# Nanobody designs against an antibiotic biosynthesis monooxygenase from Pseudonocardiaceae

Target sequence: MAVRMTLTMQVGTTDADEFITRCRPAADYAATVEGCLGQAITARDLADGVTEFVITSDWTDRESFHRFETSEEQDRVTAPLAALRRSARMELAEIGAQQ

Starting nanobody, numbered sequentially along the chain: QVQLVESGGGLVQAGGSLRLSCAASGSISSSDYMGWYRQAPGKQRELVAAIVTPNLTIYADSVKGRFTLSRDNAKNTVYLQMNSLKPEDTAVYYCNVKAGGDYWGQGTQVTVSS

Co-folded model of the target and the binder:
């Protein structure tokens, strides 16, 4: 069953451009992992100098996403994002049956 | 050593469409950041959409579903297709390329009338 990861993160607006730059290695790595069906990011300015990023990625099944999420390379390429984000919330949801 | 030429702006009624182009010349590769920012009078410049890498395109939430960013690598050109335009989309749109340096176009005016 295909799954969608949705990761919502808040970052100070003055850090938003650097946050986008730090997303490059993570996006490149995810695209190489078998089972990655695509990824997208949106940005929204909130009050009080906060920018909210919503990253989605679609995967053929939970096991494909699990291999990505637990890989040593994923840990390496995403660690620099943690230094900039003030909050993070991740959801994983099935996105319908695929034949 | 990157030069940018923007085109495609203009005046359009709400609900209409425009297609912006940004042609880059000089030292640029298909993996370089190319995108669009906009600035309305009295507001800060804001990101509209960017191809951050070939594997990641970012959109401002306010334009997702209405604007589509694409790249033609043979022409070193990025296109912003703007559909379902609203008066709040009125701004000067700037092409931005990050290719060893940070390069900006001179801007093209988009005006959406109600």
């Amino acid at each position: 069953m295909a799954v969608r990861m949705t990761l919502t993160m808040q970052v100070g607006t003055t850090d938003a451009d650097e946050f986008i730059t730090r997303c490059r290695p993570a996006a490149d790595y995810a695209a190489t992992v078998e089972g990655c069906l695509g990824q997208a990011i949106t940005a929204r300015d909130l009050a009080d100098g906060v920018t909210e990023f919503v990253i989605t990625s679609d995967w053929t099944d939970r096991e494909s996403f699990h291999r990505f999420e637990t890989s040593e390379e994923q840990d390496r390429v995403t660690a620099p994002l943690a230094a900039l984000r003030r909050s993070a919330r991740m959801e994983l949801a099935e996105i319908g049956a695929q034949q | 050593q990157v030069q940018l030429v923007e085109s495609g702006g203009g005046l359009v009624q709400a609900g209409g469409s425009l297609r912006l182009s940004c042609a880059a010349s000089g030292s640029i590769s298909s993996s370089d950041y190319m995108g669009w920012y906009r600035q309305a009078p009295g507001k800060q410049r804001e990101l509209v959409a960017a191809i951050v890498t070939p594997n990641l395109t970012i959109y401002a939430d306010s334009v997702k579903g209405r604007f589509t960013l694409s790249r033609d690598n043979a022409k070193n050109t990025v296109y912003l297709q703007m559909n379902s335009l609203k008066p709040e989309d009125t701004a000067v749109y700037y092409c931005n390329v990050k290719a060893g340096g940070d390069y900006w176009g001179q801007g093209t005016q988009v005006t959406v009338s109600s």

All structures here are computed models of the nanobody with its target, and every binding outcome is a prediction drawn from them, not a measurement.

## CDR2 and the target strand

Design 1 makes two CDR2 substitutions in the starting nanobody, L to I at position 56 and Y to L at position 59. L56 packs on target A27 and I41, and the backbone of Y59 hydrogen-bonds to that of target I41 and A43. The modelled interaction gets stronger, and this design becomes the parent. I56 also reaches target Q39 and A40, L59 keeps the backbone bonds, and binder T57 gains one to target I41. Isoleucine favors an extended backbone, which may improve strand pairing, though neither substitution is tested alone.

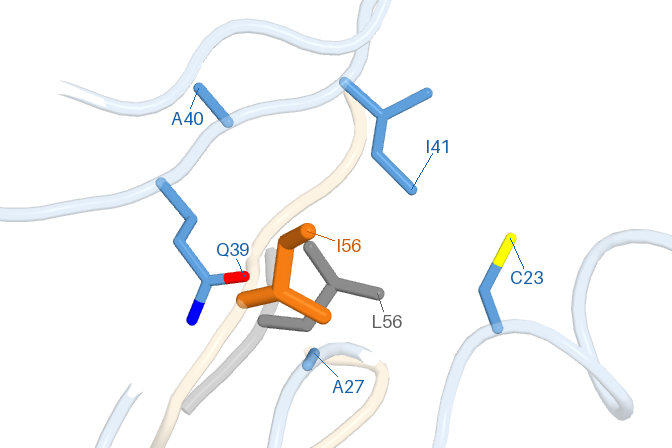
L to I at position 56 near target A27, Q39, A40 and I41, with the old side chain gray, the new one orange and target residues blue. Each close-up shows one of several predicted models, with close polar atoms joined by dashes; the discussion ignores those that don't recur across predictions.

Design 2 changes V to E at position 52, T to S at 53 and I to L at 56. V52 packs on target I20 and R24, T53 hydrogen-bonds to target D28, and I56 lies between the target's helix and strand. Together they are predicted to diminish binding sharply, and no reliable pose emerges. Glutamate might seem a partner for R24, but it plausibly puts charge where nonpolar packing is needed.

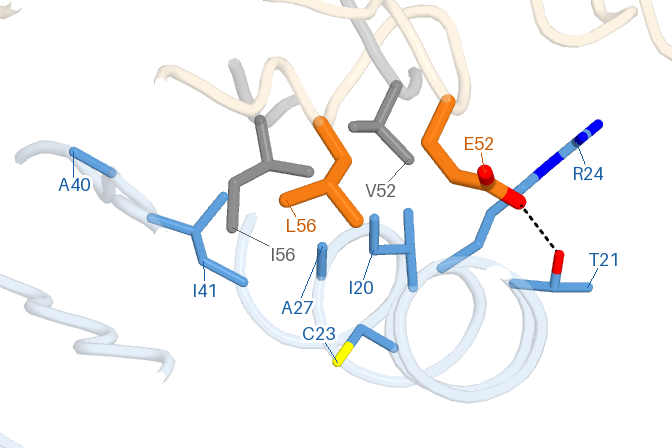
V to E at position 52 and I to L at 56, near target I20, R24, A27 and I41.

## CDR1 and CDR2 along the helix

Design 3 changes S to Y at position 31, in CDR1, and V to N at 52. Both old residues make hydrogen bonds involving backbone with target R24, and V52 also packs there. The modelled interaction gets much weaker, with no dependable placement of the nanobody. Asparagine may be too polar beside target I20, or tyrosine too bulky beside R24.

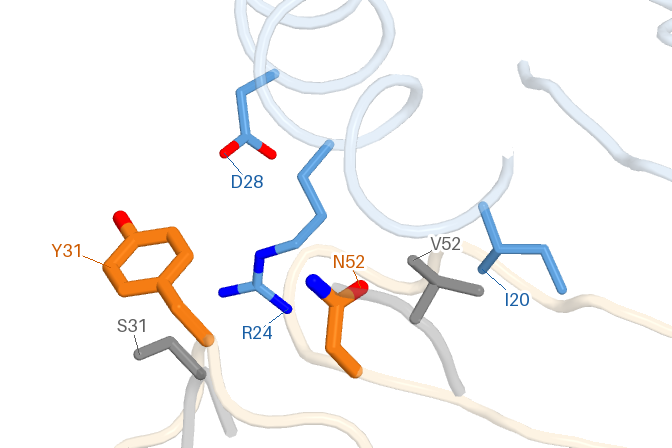
S to Y at position 31 and V to N at 52, overlaid on the parent's pose near target I20, R24 and D28.

Design 4 combines Y to H at position 33, I to Y at 56 and L to I at 59. Y33 only grazes target I20 and R24, I56 packs on target A27 and Q39 to I41, and L59 pairs with the strand. Predicted binding falls steeply, and the model settles on no pose. One possible cause is that a tyrosine ring does not fit between helix and strand.

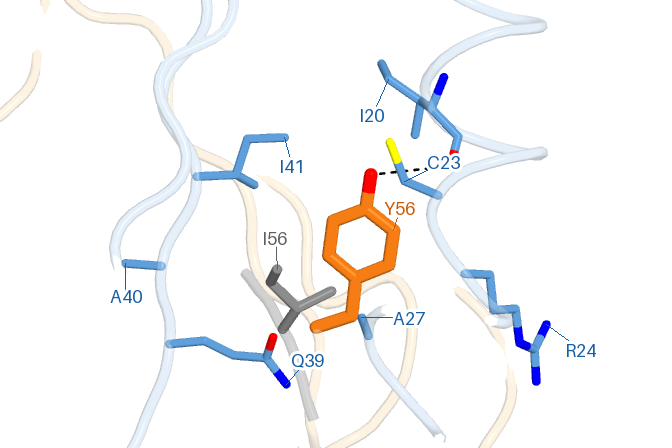
I to Y at position 56, near target A27, Q39, A40 and I41.

Design 5 changes V to F at position 52, which packs on target I20 and R24, and N to S at 55, which hydrogen-bonds to target D28 and Q39 and packs on target A31. The modelled interaction gets far weaker. F52 extends to target C23, A27 and I41, but S55 holds no stable contact, binder T53 leaves D28 and binder I56 leaves A27. The ring may gain its contacts by displacing the rest of the loop.

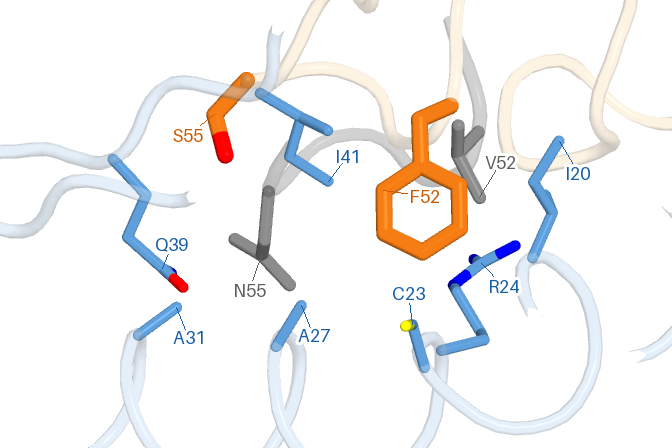
V to F at position 52 and N to S at 55, near target I20, R24, A27 and A31.

Design 6 changes N to D at position 55, a hydrogen-bond partner of target D28, and I to L at 56, which packs on target A27 and the strand. The pair is predicted to diminish binding greatly. L56 touches the same residues as before, but D55 keeps only target A31, and binder T53 also loses D28. Repulsion between the two aspartates is a likely contributor.

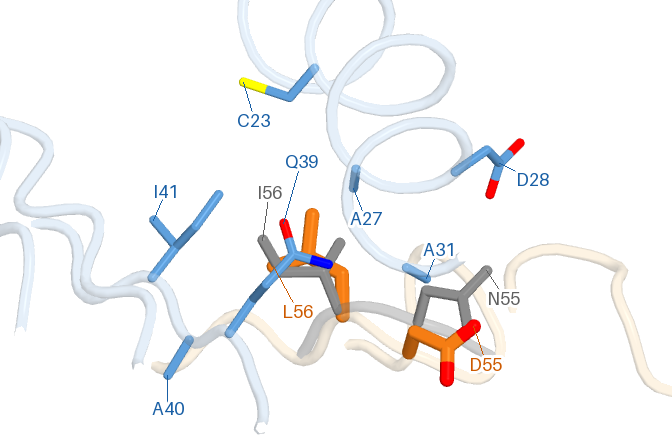
N to D at position 55 and I to L at 56, near target A27, D28, A31 and I41.

## The R24 site and the strand pairing

Design 7 changes S to N at position 31, V to I at 52 and L to I at 59. S31 and V52 engage target R24, with V52 also on I20, while L59 pairs with target I41 and A43. This combination is predicted to boost binding and becomes the parent. The new residues keep those contacts, while framework D61 now packs on target T42 and framework K64 hydrogen-bonds to it. The nanobody may sit more closely along the strand, but the contacts do not show which substitution is responsible.

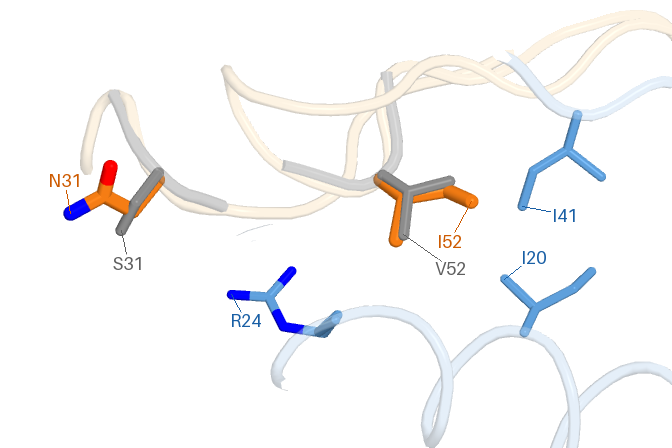
S to N at position 31 and V to I at 52, near target I20, R24 and I41.

Design 8 changes I to R at position 52, T to E at 53 and I to M at 59. The old residues contact, in turn, target I20 and R24, target R24 and D28, and the strand backbone. The modelled interaction gets much weaker, and no convincing pose remains. Like charges probably matter, since the parent's arrangement would put R52 beside target R24 and E53 beside target D28.

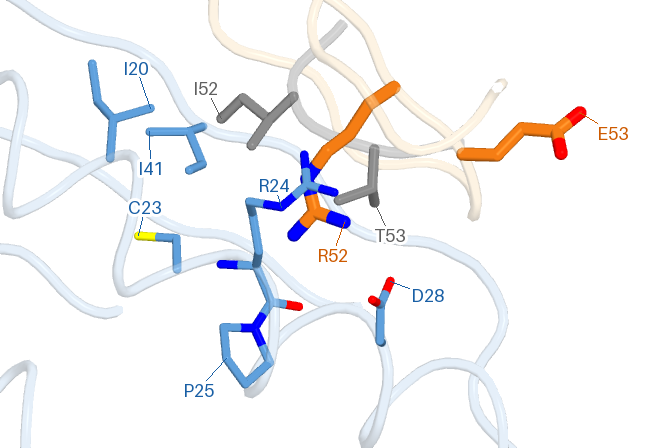
I to R at position 52 and T to E at 53, overlaid on the parent's pose near target I20, R24 and D28.

## The CDR2 turn near D28 and A31

Design 9 changes N to R at position 55, I to L at 56 and I to Y at 59. N55 contacts target D28 and A31, I56 packs on target A27 and the strand, and I59 pairs with that strand. A large loss of binding is predicted. R55 forms no salt bridge with D28 and merely brushes A31, and L56 loses A27. Y59 keeps its backbone bonds, but binder T57 loses its bond to target I41, suggesting that the loop sits less well.

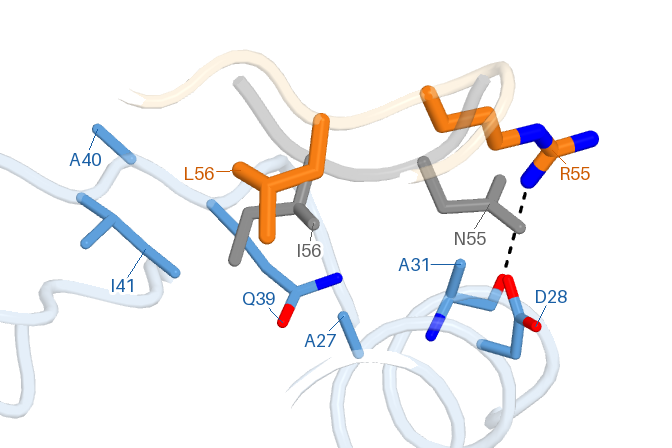
N to R at position 55 and I to L at 56, near target A27, D28, A31 and I41.

Design 10 changes I to D at position 52, N to F at 55 and I to V at 59. These positions contact target I20 and R24, target D28 and A31, and the strand backbone, respectively. The modelled interaction weakens severely, leaving no trustworthy pose. Aspartate may be a poor substitute for nonpolar packing, and phenylalanine lacks the hydrogen-bonding amide of asparagine.

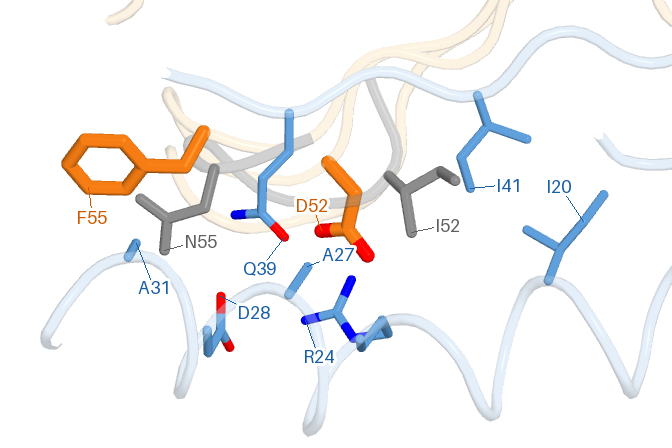
I to D at position 52 and N to F at 55, overlaid on the parent's pose near target I20, R24, D28 and A31.

Design 11 changes N to R at position 31, which bonds to target R24, and N to S at 55, which contacts target D28 and A31. The substitutions are predicted to diminish binding markedly. R31 keeps the R24 bond and adds a salt bridge to D28, but S55 makes only glancing contacts. Binder T53 and K64 lose their hydrogen bonds to target D28 and T42. An exposed salt bridge apparently cannot offset those losses.

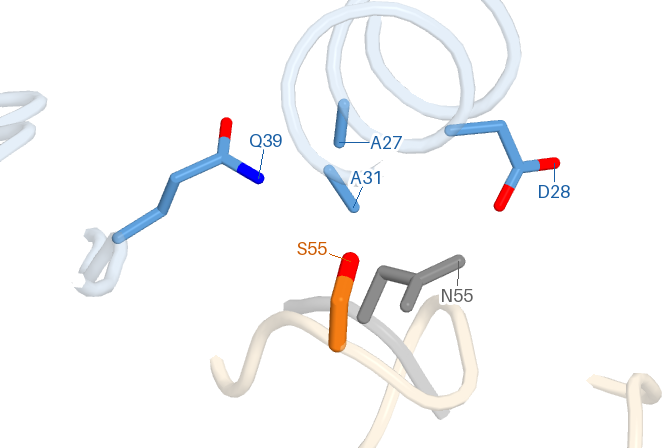
N to S at position 55, near target A27, D28, A31 and Q39.

Design 12 changes N to W at position 31, N to Y at 55 and I to M at 56. The asparagines hydrogen-bond to target R24 and D28, and I56 packs on target A27 and the strand. The modelled interaction gets far weaker. W31 hardly reaches R24, Y55 packs on target D28 and A31 without a hydrogen bond, and M56 loses target A40. Binder T53 also loses its bond to D28. Larger side chains seem to fit this edge poorly.

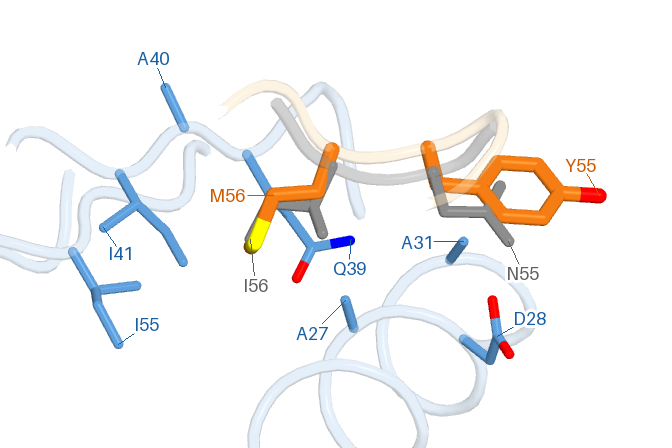
N to Y at position 55 and I to M at 56, near target A27, D28, A31 and I41.

## The nonpolar patch around I20 and I41

Design 13 changes N to M at position 55, I to V at 58 and I to T at 59. N55 contacts target D28 and A31, I58 packs on target I20, I41, A43 and F53, and I59 pairs with the strand. Predicted binding drops a long way. M55 finds no lasting contact and V58 touches only I41, although T59 keeps the backbone bonds. Losing the asparagine and thinning the packing together may loosen the loop.

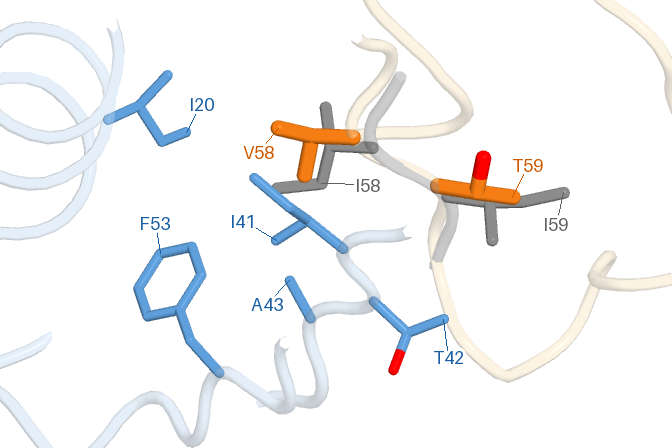
I to V at position 58 and I to T at 59, near target I20, I41, A43 and F53.

Design 14 changes N to K at position 31, Y to R at 33 and I to L at 52. N31 bonds to target R24, Y33 lightly touches target I20 and R24, and I52 packs on both. The modelled interaction gets much weaker. K31 keeps its bond, and R33 and binder K98 engage target D17. L52 adds target C23 but loses the backbone bond to R24, and binder T53 and N55 lose their bonds to target D28. The gains at D17 seem to come at the expense of CDR2's fit.

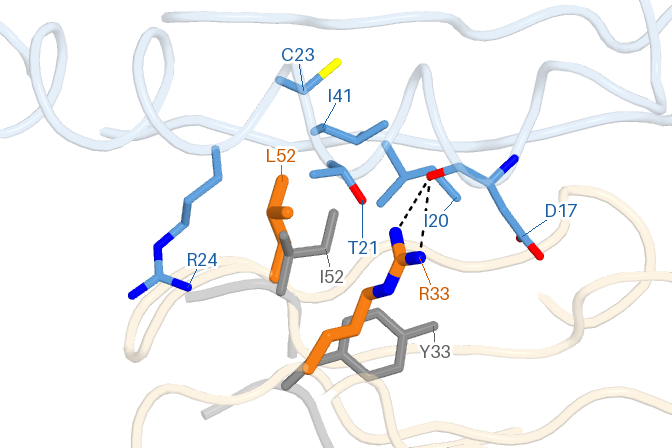
Y to R at position 33 and I to L at 52, near target D17, I20, C23 and R24.

Design 15 changes Y to W at position 33, I to M at 52 and N to S at 55. Y33 skims target I20 and R24, I52 packs on them, and N55 contacts target D28 and A31. The set is predicted to diminish binding heavily. The pose shifts: W33 packs on target I20 and I41, M52 trades I20 for A27, S55 scarcely touches the target, and binder T53 no longer packs on R24. Tryptophan may be pushing CDR2 out of place.

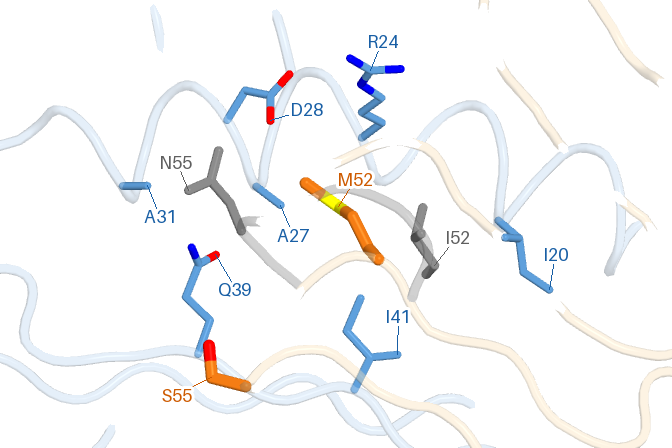
I to M at position 52 and N to S at 55, near target I20, R24, A27 and D28.

Design 16 introduces T to V at position 53, I to V at 56 and I to V at 58. T53 packs on target R24 and D28 and hydrogen-bonds to D28, while the isoleucines cover the patch around target I41. The modelled interaction gets stronger, making this the parent. V53 adds target A27, V56 keeps A27, Q39 and I41, and V58 keeps I20 and I41. Binder Y33 now packs on target R24 and binder Y37 engages target D17, while I52 leaves I20 and N55 loses D28 and A31.

Compact nonpolar side chains may let the surfaces settle together, though no single substitution can take the credit. The D28 hydrogen bonds are evidently dispensable here, so their loss cannot fully explain earlier outcomes, and V58 alone is unlikely to explain design 13.

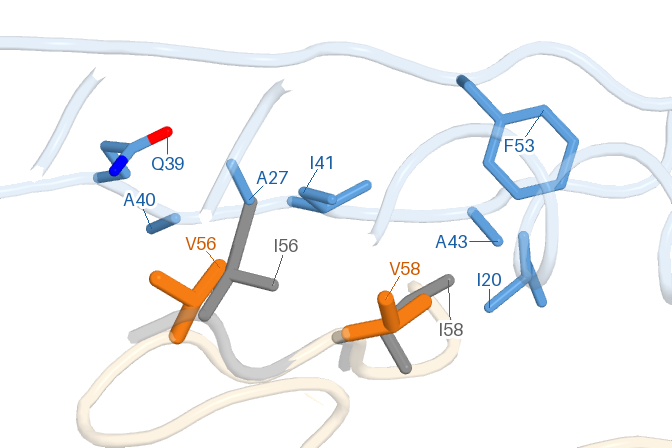
I to V at positions 56 and 58, near target I20, A27, I41 and F53.

Design 17 changes D to G at position 32, V to T at 56 and V to N at 58. D32 makes marginal contact with target R24, and both valines pack on target I41 and nearby residues. The modelled interaction gets far weaker, with no reliable pose. Threonine has valine's shape, so polar groups on the nonpolar patch are a likely cause, although glycine may also loosen CDR1.

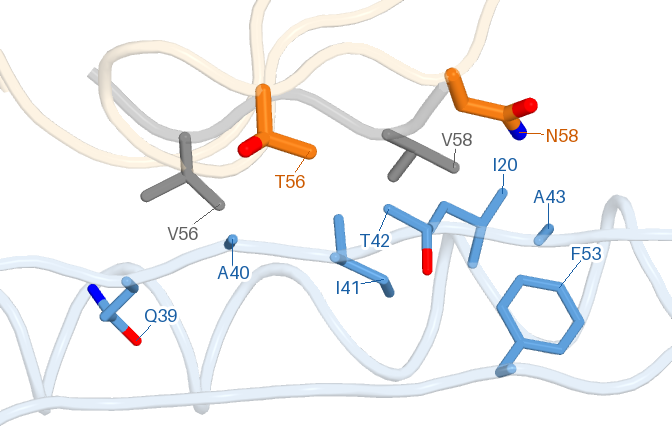
V to T at position 56 and V to N at 58, near target I20, Q39, I41 and A43.

## The whole interface

Design 16 is the best overall, with a confidently modelled interface and much stronger predicted binding than the starting nanobody. Relative to the start, it carries N31, I52, V53, V56, V58 and I59.

Its sequence: QVQLVESGGGLVQAGGSLRLSCAASGSISSNDYMGWYRQAPGKQRELVAAIIVPNVTVIADSVKGRFTLSRDNAKNTVYLQMNSLKPEDTAVYYCNVKAGGDYWGQGTQVTVSS

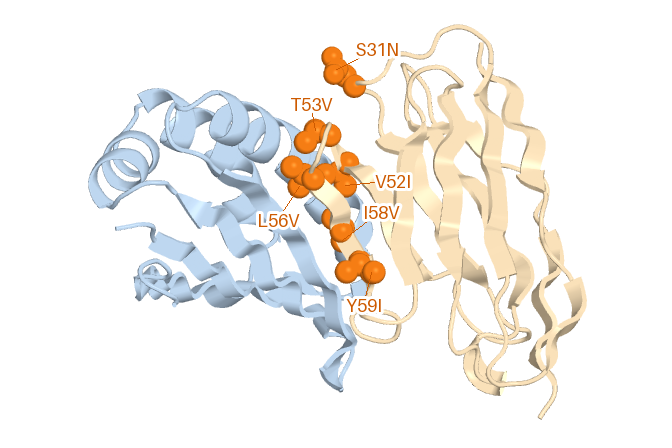
The final complex, with the target pale blue, the nanobody pale orange and side chains that differ from the start as orange spheres.

The predictions favor a CDR2 that pairs with the target strand while packing against the helix. Binder positions 57, 59 and 61 bond backbone to backbone with target I41 and A43, supported by K64 at target T42. Several side chains preserve the bonds at 59, and the best design has isoleucine there.

For packing, they favor compact, branched, nonpolar residues: isoleucine or valine at binder position 52 against target R24, valine at 53 against R24, A27 and D28, and valine or isoleucine at 56 and 58 around I41. Binder position 31 appears to suit a small polar residue beside R24. N55 and Y33 are worth keeping, since every design replacing either is predicted to bind much more weakly, although always with other substitutions present and although N55 ends up without its original contacts.

The predictions disfavor charged, polar or bulky residues at binder position 52, polar ones at 56 and 58, large ones at 56, and acidic ones facing target D28. Extra contacts are a poor guide on their own: the bond from binder Y37 to target D17 appears in the best design and in several much weaker ones, and new salt bridges do not make up for a disturbed CDR2 in these models.